# Mutating a helical minibinder against a Uma2 family endonuclease

The starting design was an 81-residue minibinder that laid its second and third helices against a Uma2 family endonuclease from Cyanobacteriota. All structures and binding outcomes here were computed, not measured.

Target: MIQTNLKRLTFEEYLTYEDGTDNKYELFDGELVLMPLAGFGHAAIVNFLYIAFYLEIKRLELDWIVTPGTVGVRTTTNKSRIPDISVINGAEWRENSSDESAVLETPPILVVEIVSEGSITTDYRRKRTEYANREIPEYWIVDPITAKVSVFLLDEGFYDVTEFVDIAVDS

Starting design: MKKLKKNLLKKLKEKMEELGEDTEEEIEEVIKEFKELMMQFAGIDEEVDEDEYSEEQKEEDEKLLKIYFQILLYLIIKSRQ

Here is the predicted structure of the unmutated complex.
């Protein structure tokens, strides 16, 4: 089986792509982008977020689904991302067949990306624009390197940023 | 780390009391859940001797704890307005 990064796939070809591996790929301008294994720090934050969001969704009795890096989001004709966390409307979630590839073609309610060392931090500007153009109402960047959470709220096609500043925790 | 965690949980509780959307019983339950979640994923064990931690491990654990606090604080504020 031969993987070629120069072959341009349609979105439909991406959905059915098979190379005999368990690798996960994003689609960027028709090219497959391999998703590397996460470190334990990244995994801890993903699982914390998943459980924290689940508990609040349950407490608020919202019909929402939270998924931890298992569901893709189509952002353009030939781009698809796999956010670290996605929160999805429950009714829209149930409209998908269980046999379909898990890539949303409608905007999730919220997506979260977690920065890691050696990650593509400069590409977060691209994701910010892509998610805004996809009309995703809320986008979080969690940065464990600087201990900062940035929340972007969609306003008339652009994200307004709110950084949750460090809370004074000294004596 | 035990002191930092206690301080952060106190601040979450005070914020919930300020917002006035929860009973005291509900606040205690939420704070208990948040404490358990922070302990599980921050790598902080109250029974571990702090002298056994390297300075790098303490710094990393503090960063994670601050991130978890920011996440939980935002959830409290947004969900209760």
């Amino acid at each position: 089986m031969i993987q070629t990064n120069l072959k341009r796939l349609t979105f439909e070809e991406y959905l059915t792509y098979e190379d005999g591996t368990d690798n996960k790929y994003e689609l960027f301008d028709g090219e497959l982008v391999l998703m590397p294994l996460a470190g334990f720090g990244h995994a801890a934050i993903v699982n914390f977020l998943y459980i924290a969001f689940y508990l609040e969704i349950k407490r608020l009795e919202l019909d929402w689904i939270v998924t931890p890096g298992t569901v893709g989001v189509r952002t353009t004709t030939n781009k698809s991302r796999i956010p670290d966390i996605s929160v999805i409307n429950g009714a829209e979630w149930r409209e998908n067949s269980s046999d379909e590839s898990a890539v949303l073609e409608t905007p999730p309610i919220l997506v979260v990306e977690i920065v890691s060392e050696g990650s593509i931090t400069t590409d977060y500007r691209r994701k910010r624009t892509e998610y805004a153009n996809r009309e995703i109402p809320e986008y979080w960047i969690v940065d464990p390197i600087t201990a900062k959470v940035s929340v972007f709220l969609l306003d008339e096609g652009f994200y307004d940023v709110t950084e949750f500043v460090d809370i004074a925790v000294d004596s | 780390m035990k002191k930092l965690k206690k301080n952060l949980l106190k601040k979450l509780k005070e914020k919930m009391e300020e917002l006035g959307e929860d009973t005291e019983e509900e606040i205690e339950e939420v704070i208990k859940e948040f404490k358990e979640l922070m302990m599980q994923f921050a790598g902080i064990d109250e029974e571990v001797d702090e002298d056994e931690y390297s300075e790098e491990q303490k710094e990393e654990d503090e960063k994670l704890l601050k991130i978890y606090f920011q996440i939980l604080l935002y959830l409290i504020i947004k969900s209760r307005q």

Binder helix 2 rested Leu37 and Phe41 on the target helix that carries Phe48. Binder helix 3 ran between that helix and the neighboring strands, which include target Trp140 and Val149. Each mutant was built on, and compared with, the best design so far, called the incumbent.

## 1. Y68W

Binder Tyr68, on helix 3, lay against target Ile45 and Phe48. With tryptophan there, predicted binding was much weaker. The mutant could not be placed reliably on the target, perhaps because the larger double ring did not fit.

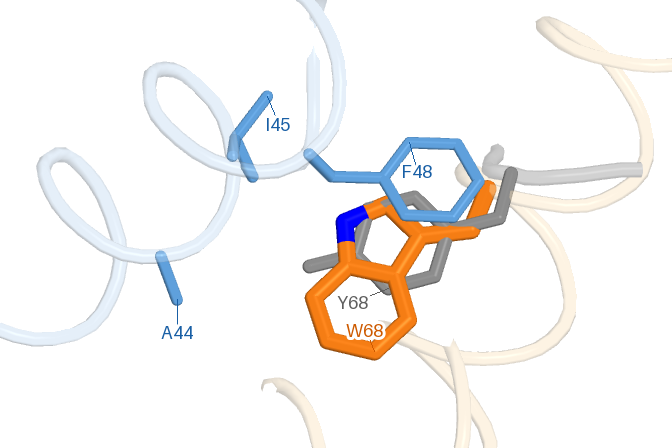
Y68W beside target Ala44, Ile45 and Phe48, with the old side chain gray, the new one orange and target residues blue. The close-ups each come from a single predicted structure, whose polar contacts are dashed; the description keeps to bonds found in a majority of the models.

## 2. Q70Y+Y74V

On binder helix 3, Gln70 hydrogen-bonded to the backbone of target Ala147 and Val149. Binder Tyr74 bonded to target Glu138 and touched Trp140, Val151 and Phe164. Predicted binding was improved, and this mutant became the incumbent.

The new Tyr70 spread over target Ala147, Val149, Phe164, Val165 and Ile167, bonding to the backbone of Asp166 and Ile167. Binder Val74 kept the nonpolar contacts but lost the hydrogen bond. Broader packing may explain the gain, though neither mutation was tested alone.

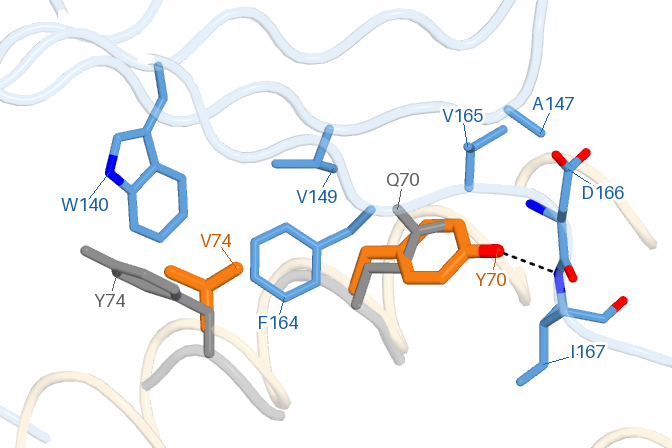
Q70Y+Y74V with target residues including Trp140, Val149, Phe164 and Ile167.

## 3. L37F+R80N

Binder Leu37 touched target Phe48, Ile51 and Ala52. Binder Arg80, ending helix 3, formed a salt bridge with target Glu56 near the like-charged Arg59. The pair was predicted to be very harmful. Phenylalanine reached only target Phe48, and asparagine made no lasting contact, so poorer packing, the lost salt bridge or both could be responsible.

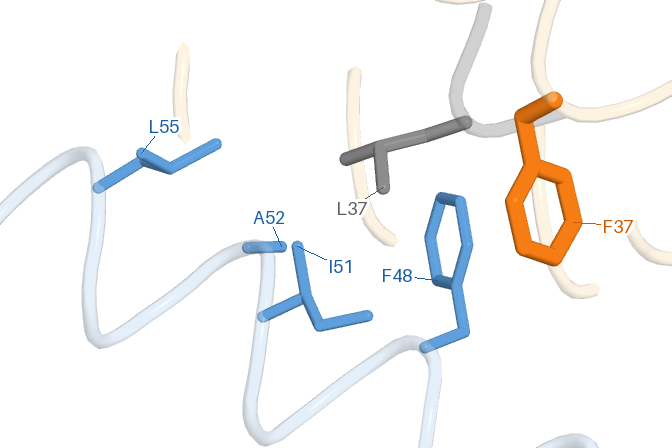
L37F with target Phe48, Ile51, Ala52 and Leu55.

## 4. V30Q

Binder Val30, on helix 2, only grazed target Arg59. Glutamine was predicted to be helpful and was carried forward. It hydrogen-bonded to target Glu56, suggesting that it suited this charged edge better than a branched, nonpolar valine did.

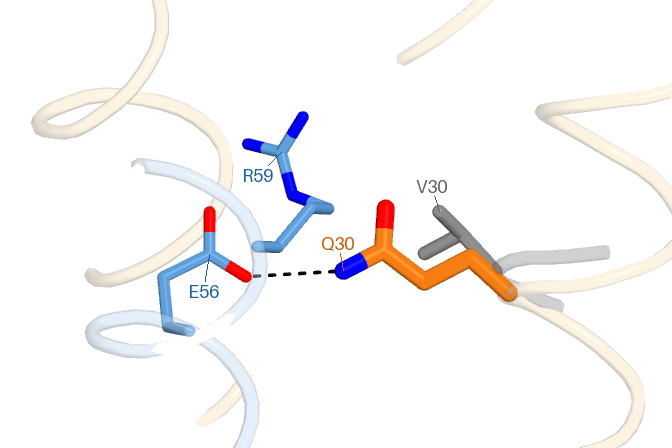
V30Q with target Glu56 and Arg59.

## 5. F69Y

Binder Phe69, on helix 3, leaned on target Ile167. Predicted binding was essentially unchanged, so the incumbent stayed. Tyrosine made the same contact, and its hydroxyl apparently added little.

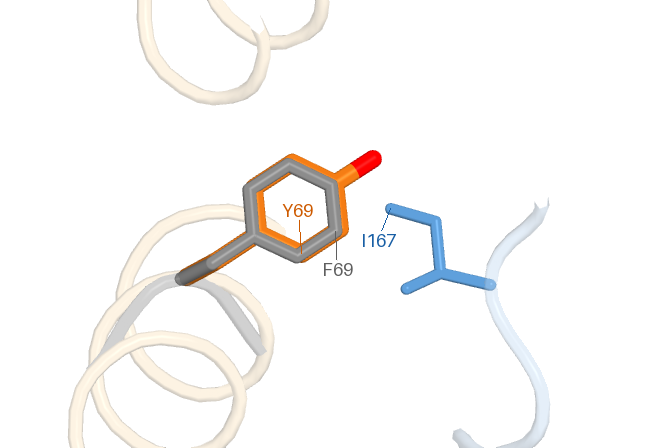
F69Y beside target Ile167.

## 6. Y68I+K78N

On binder helix 3, Tyr68 covered target Ile45 and Phe48, while binder Lys78 formed a salt bridge with target Glu138. Predicted binding was reduced. Isoleucine lost target Ile45, asparagine offered Glu138 only a hydrogen bond, and binder Leu37 slipped off target Ile51 and Ala52. Removing either the ring or the charge could have caused the decline.

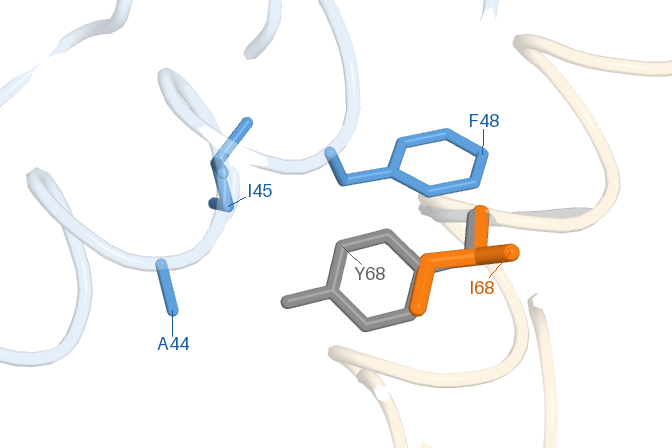
Y68I with target Ala44, Ile45 and Phe48.

## 7. D61I+Y70R

Binder Asp61, on helix 3, had no consistent partner on the target. Binder Tyr70 lay across target Val149 and the stretch from Phe164 to Ile167. Predicted binding was stronger, making this the new incumbent.

Arginine bonded to the backbone of target Ala147 and lay along Lys148 and Val149, while isoleucine still made no regular contact. These contacts do not explain the gain, and the credit cannot be divided between the mutations.

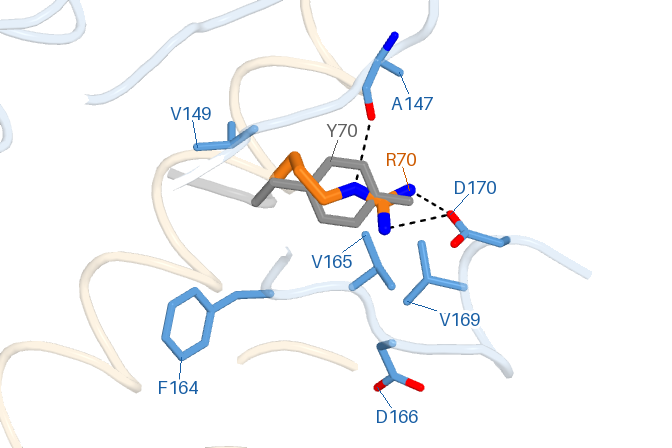
Y70R with target residues including Ala147, Val149, Phe164 and Asp166.

## 8. R70F

Binder Arg70 engaged the target strand from Ala147 to Val149. Phenylalanine was predicted to be harmless but no better, so arginine stayed. The ring gave up the backbone hydrogen bond and covered target Val149, Phe164, Val165 and Ile167, apparently an even trade.

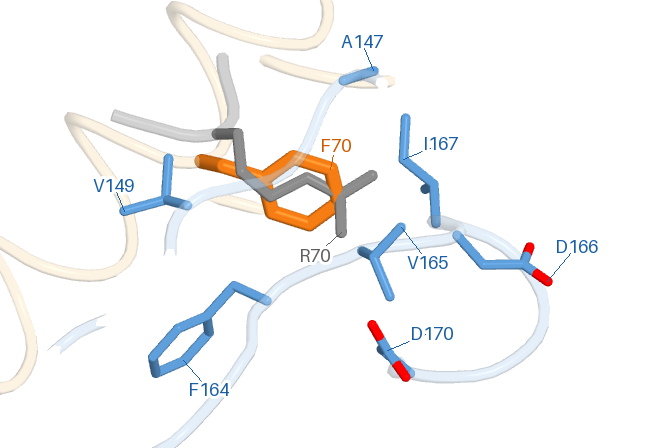
R70F with target residues including Ala147, Val149, Phe164 and Ile167.

## 9. R70Y+V74Y

Binder Arg70 held that same strand, and binder Val74 touched target Trp140, Val149 and Phe164. Two tyrosines left predicted binding about unchanged and were not kept. They restored hydrogen bonds to target Glu138 and the backbone of Asp166 and Ile167, while binder Gln30 lost its bond to target Glu56. The gains and losses may have canceled.

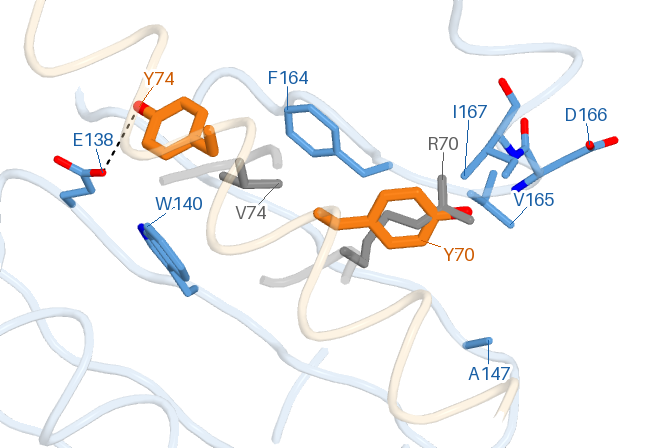
R70Y+V74Y with target residues including Glu138, Trp140, Phe164 and Asp166.

## 10. L75Y

Binder Leu75, on helix 3, nestled against target Ala52, Phe53 and Glu56. Predicted binding was sharply reduced. Tyrosine lost target Phe53, and binder Gln30 no longer bonded to target Glu56. The long, rigid, polar-tipped side chain probably fitted poorly in a space that suited leucine.

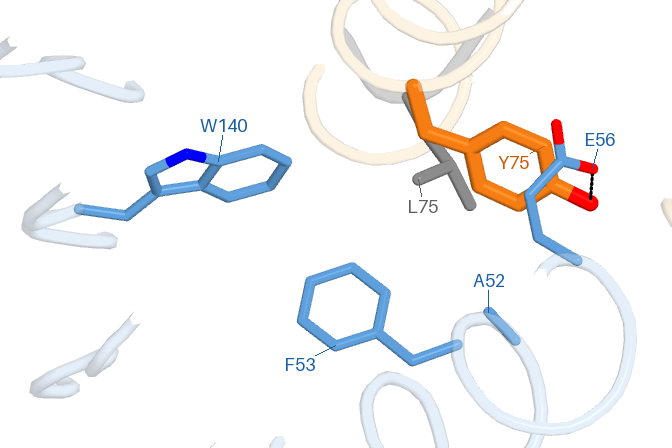
L75Y with target Ala52, Phe53, Glu56 and Trp140.

## 11. E60R

Binder Glu60, early in helix 3, just brushed target Gly41. Reversing its charge was predicted to be harmless, with no gain to displace the incumbent. Arginine found no stable partner, consistent with a position at the fringe of the interface.

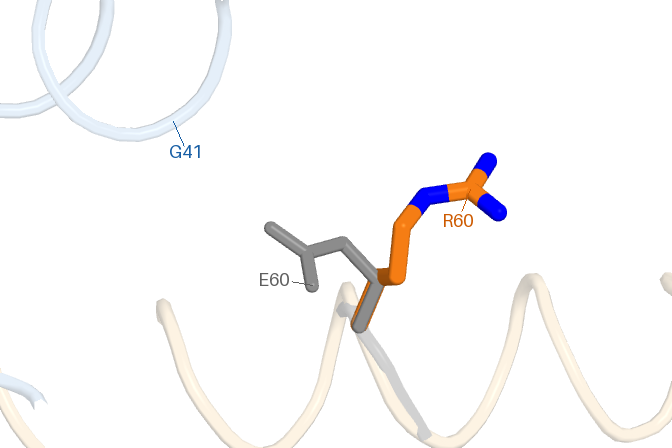
E60R near target Gly41.

## 12. Q30A+Y68F

Binder Gln30 bonded to target Glu56 and touched Arg59, while binder Tyr68 sat on target Ile45 and Phe48. Predicted binding was roughly unchanged, and the incumbent stood.

Alanine lost its hold on the target, whereas phenylalanine kept both contacts and added target Ala44. The ring therefore seemed to matter more than the hydroxyl. The glutamine's hydrogen bond was either dispensable or offset by the second mutation.

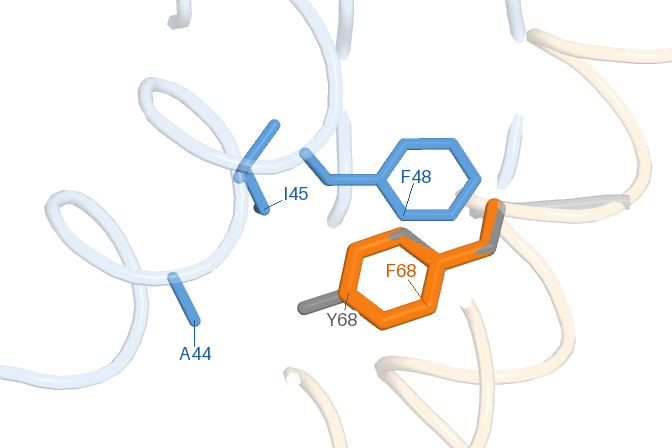
Y68F with target Ala44, Ile45 and Phe48.

## 13. I77L+S79A

Late in helix 3, binder Ile77 touched target Phe164, and binder Ser79 hydrogen-bonded to target Glu56. The pair was predicted to be harmless, but brought no advantage and was dropped. Both new side chains packed against the same partners. Target Glu56 lost its bonds to binder positions 30 and 79, perhaps balanced by new ones from binder Gln30 to target Arg59 and from binder Arg70 to the target Asp166 backbone.

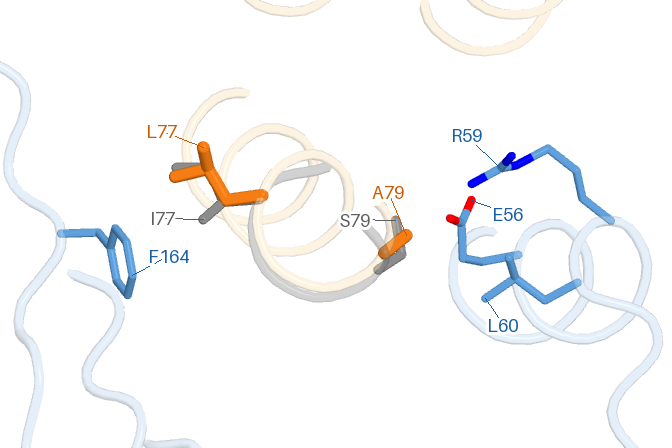
I77L+S79A with target Glu56, Arg59, Leu60 and Phe164.

## 14. L37R+Y68R

Binder Leu37 and Tyr68 together covered target Ile45, Phe48, Ile51 and Ala52. Predicted binding was far weaker. Binder Arg37 left this patch for a salt bridge with target Glu56, close to the positive Arg59, and binder Arg68 retained only target Phe48. Charged side chains were probably poor substitutes on such a nonpolar surface.

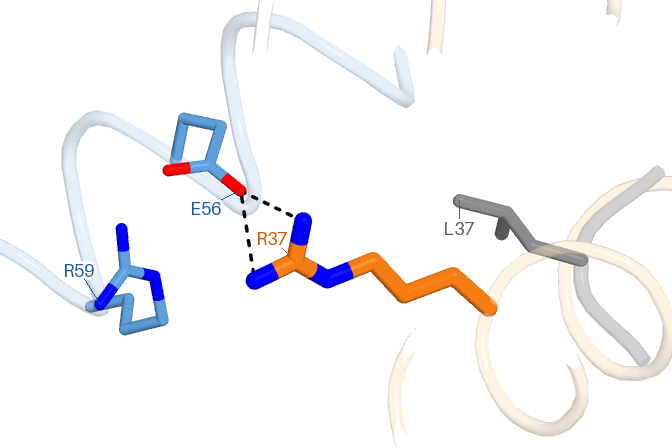
L37R with target Glu56 and Arg59, the old binder superimposed on the new pose.

## 15. F41H+I71Y

Binder Phe41 rested on target Asn47, Phe48 and Ile51. Binder Ile71, on helix 3, reached target Phe48, Leu49 and Val142. The combination was predicted to be severely harmful. No trustworthy binding arrangement emerged, so crowding by tyrosine and poorer packing by the more polar histidine are only possibilities.

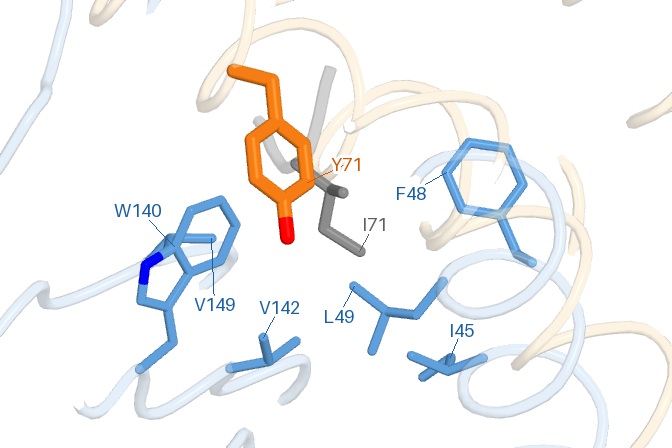
I71Y overlaid on the earlier design's pose, with target residues including Phe48, Leu49, Trp140 and Val142.

## 16. I67M+Y68V

Binder Ile67, on helix 3, spanned target Ile45, Val142, Pro144 and Ala147, while its neighbor Tyr68 met target Ile45 and Phe48. Predicted binding was greatly reduced. Both replacements lost target Ile45, and binder helix 2 shed some packing too. Loosening this hydrophobic cluster was the likely cause, though neither mutation can be singled out.

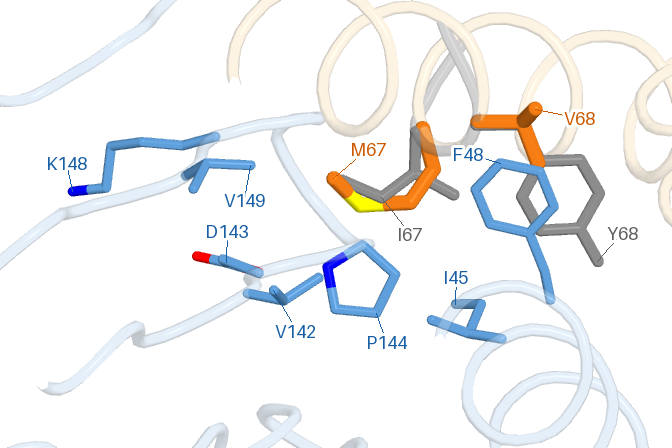
I67M+Y68V with target residues including Ile45, Phe48, Val142 and Pro144.

## 17. R70N

Binder Arg70 bonded to the backbone of target Ala147 and lay against Lys148 and Val149. Asparagine left predicted binding effectively unchanged, and arginine was retained. The shorter side chain kept the hydrogen bond without the packing, suggesting that neither length nor positive charge was essential.

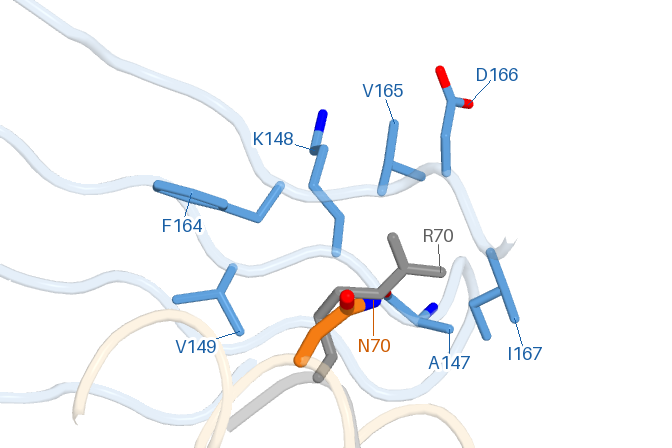
R70N with target residues including Ala147, Lys148 and Val149.

## 18. Q30Y+Y68A

Binder Gln30 contacted target Glu56 and Arg59, and binder Tyr68 covered target Ile45 and Phe48. Predicted binding was much weaker. The new tyrosine kept only target Arg59, and alanine only Phe48. Binder Phe41 also shifted its contacts, and binder Leu64 lost target Ile45. Removing the ring at position 68 is a plausible cause, but Q30Y may have contributed.

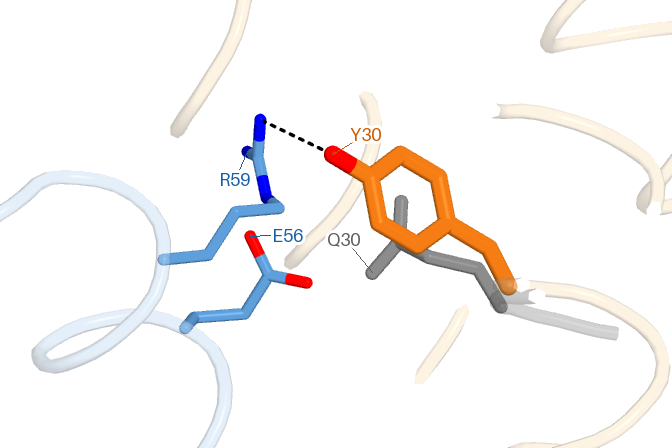
Q30Y with target Glu56 and Arg59.

## The best design and what the target wants

The overall best was mutant 7, which carried V30Q+D61I+Q70R+Y74V relative to the start. Its predicted binding was far stronger than the starting design's, and its interface was modelled with confidence.

Final design: MKKLKKNLLKKLKEKMEELGEDTEEEIEEQIKEFKELMMQFAGIDEEVDEDEYSEEQKEEIEKLLKIYFRILLVLIIKSRQ

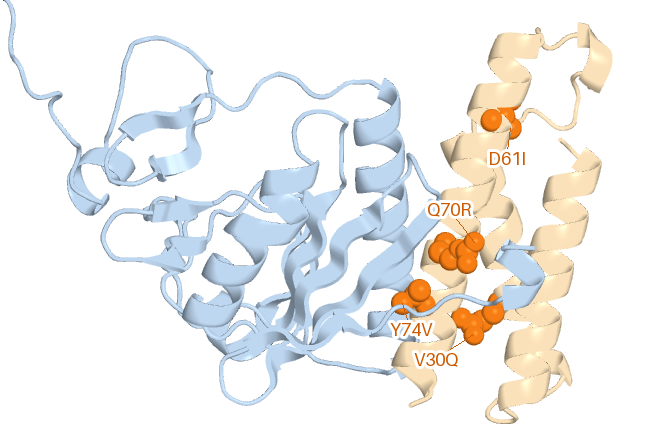
The final complex, with the target pale blue, the binder pale orange and side chains that differ from the start as orange spheres.

The predictions favor a closely fitted hydrophobic core around target Ile45, Phe48 and Ala52, supplied by binder Leu37, Phe41, Ile67, Tyr68, Ile71 and Leu75. Binder position 68 did best with a single aromatic ring, tyrosine or phenylalanine, and position 75 strongly preferred leucine to tyrosine. The case for keeping the original residues at 37, 41, 67 and 71 is less direct, since they were changed only in double mutants.

Around that core, the predictions allow more freedom. Binder position 70 accepted arginine, asparagine or an aromatic ring, engaging the target through backbone hydrogen bonds, packing or both. Position 74 could cover target Trp140 and Phe164 with valine or tyrosine. Near target Glu56 and Arg59, binder position 30 favored glutamine over valine, although its hydrogen bond did not appear essential. Binder Ile61 came with a predicted gain but had no clear interface role, and positions 60, 69, 77 and 79 tolerated the changes tried.

The predictions argue against enlarging core side chains, putting charges on the nonpolar patch, or replacing the ring at binder position 68 with a smaller aliphatic side chain.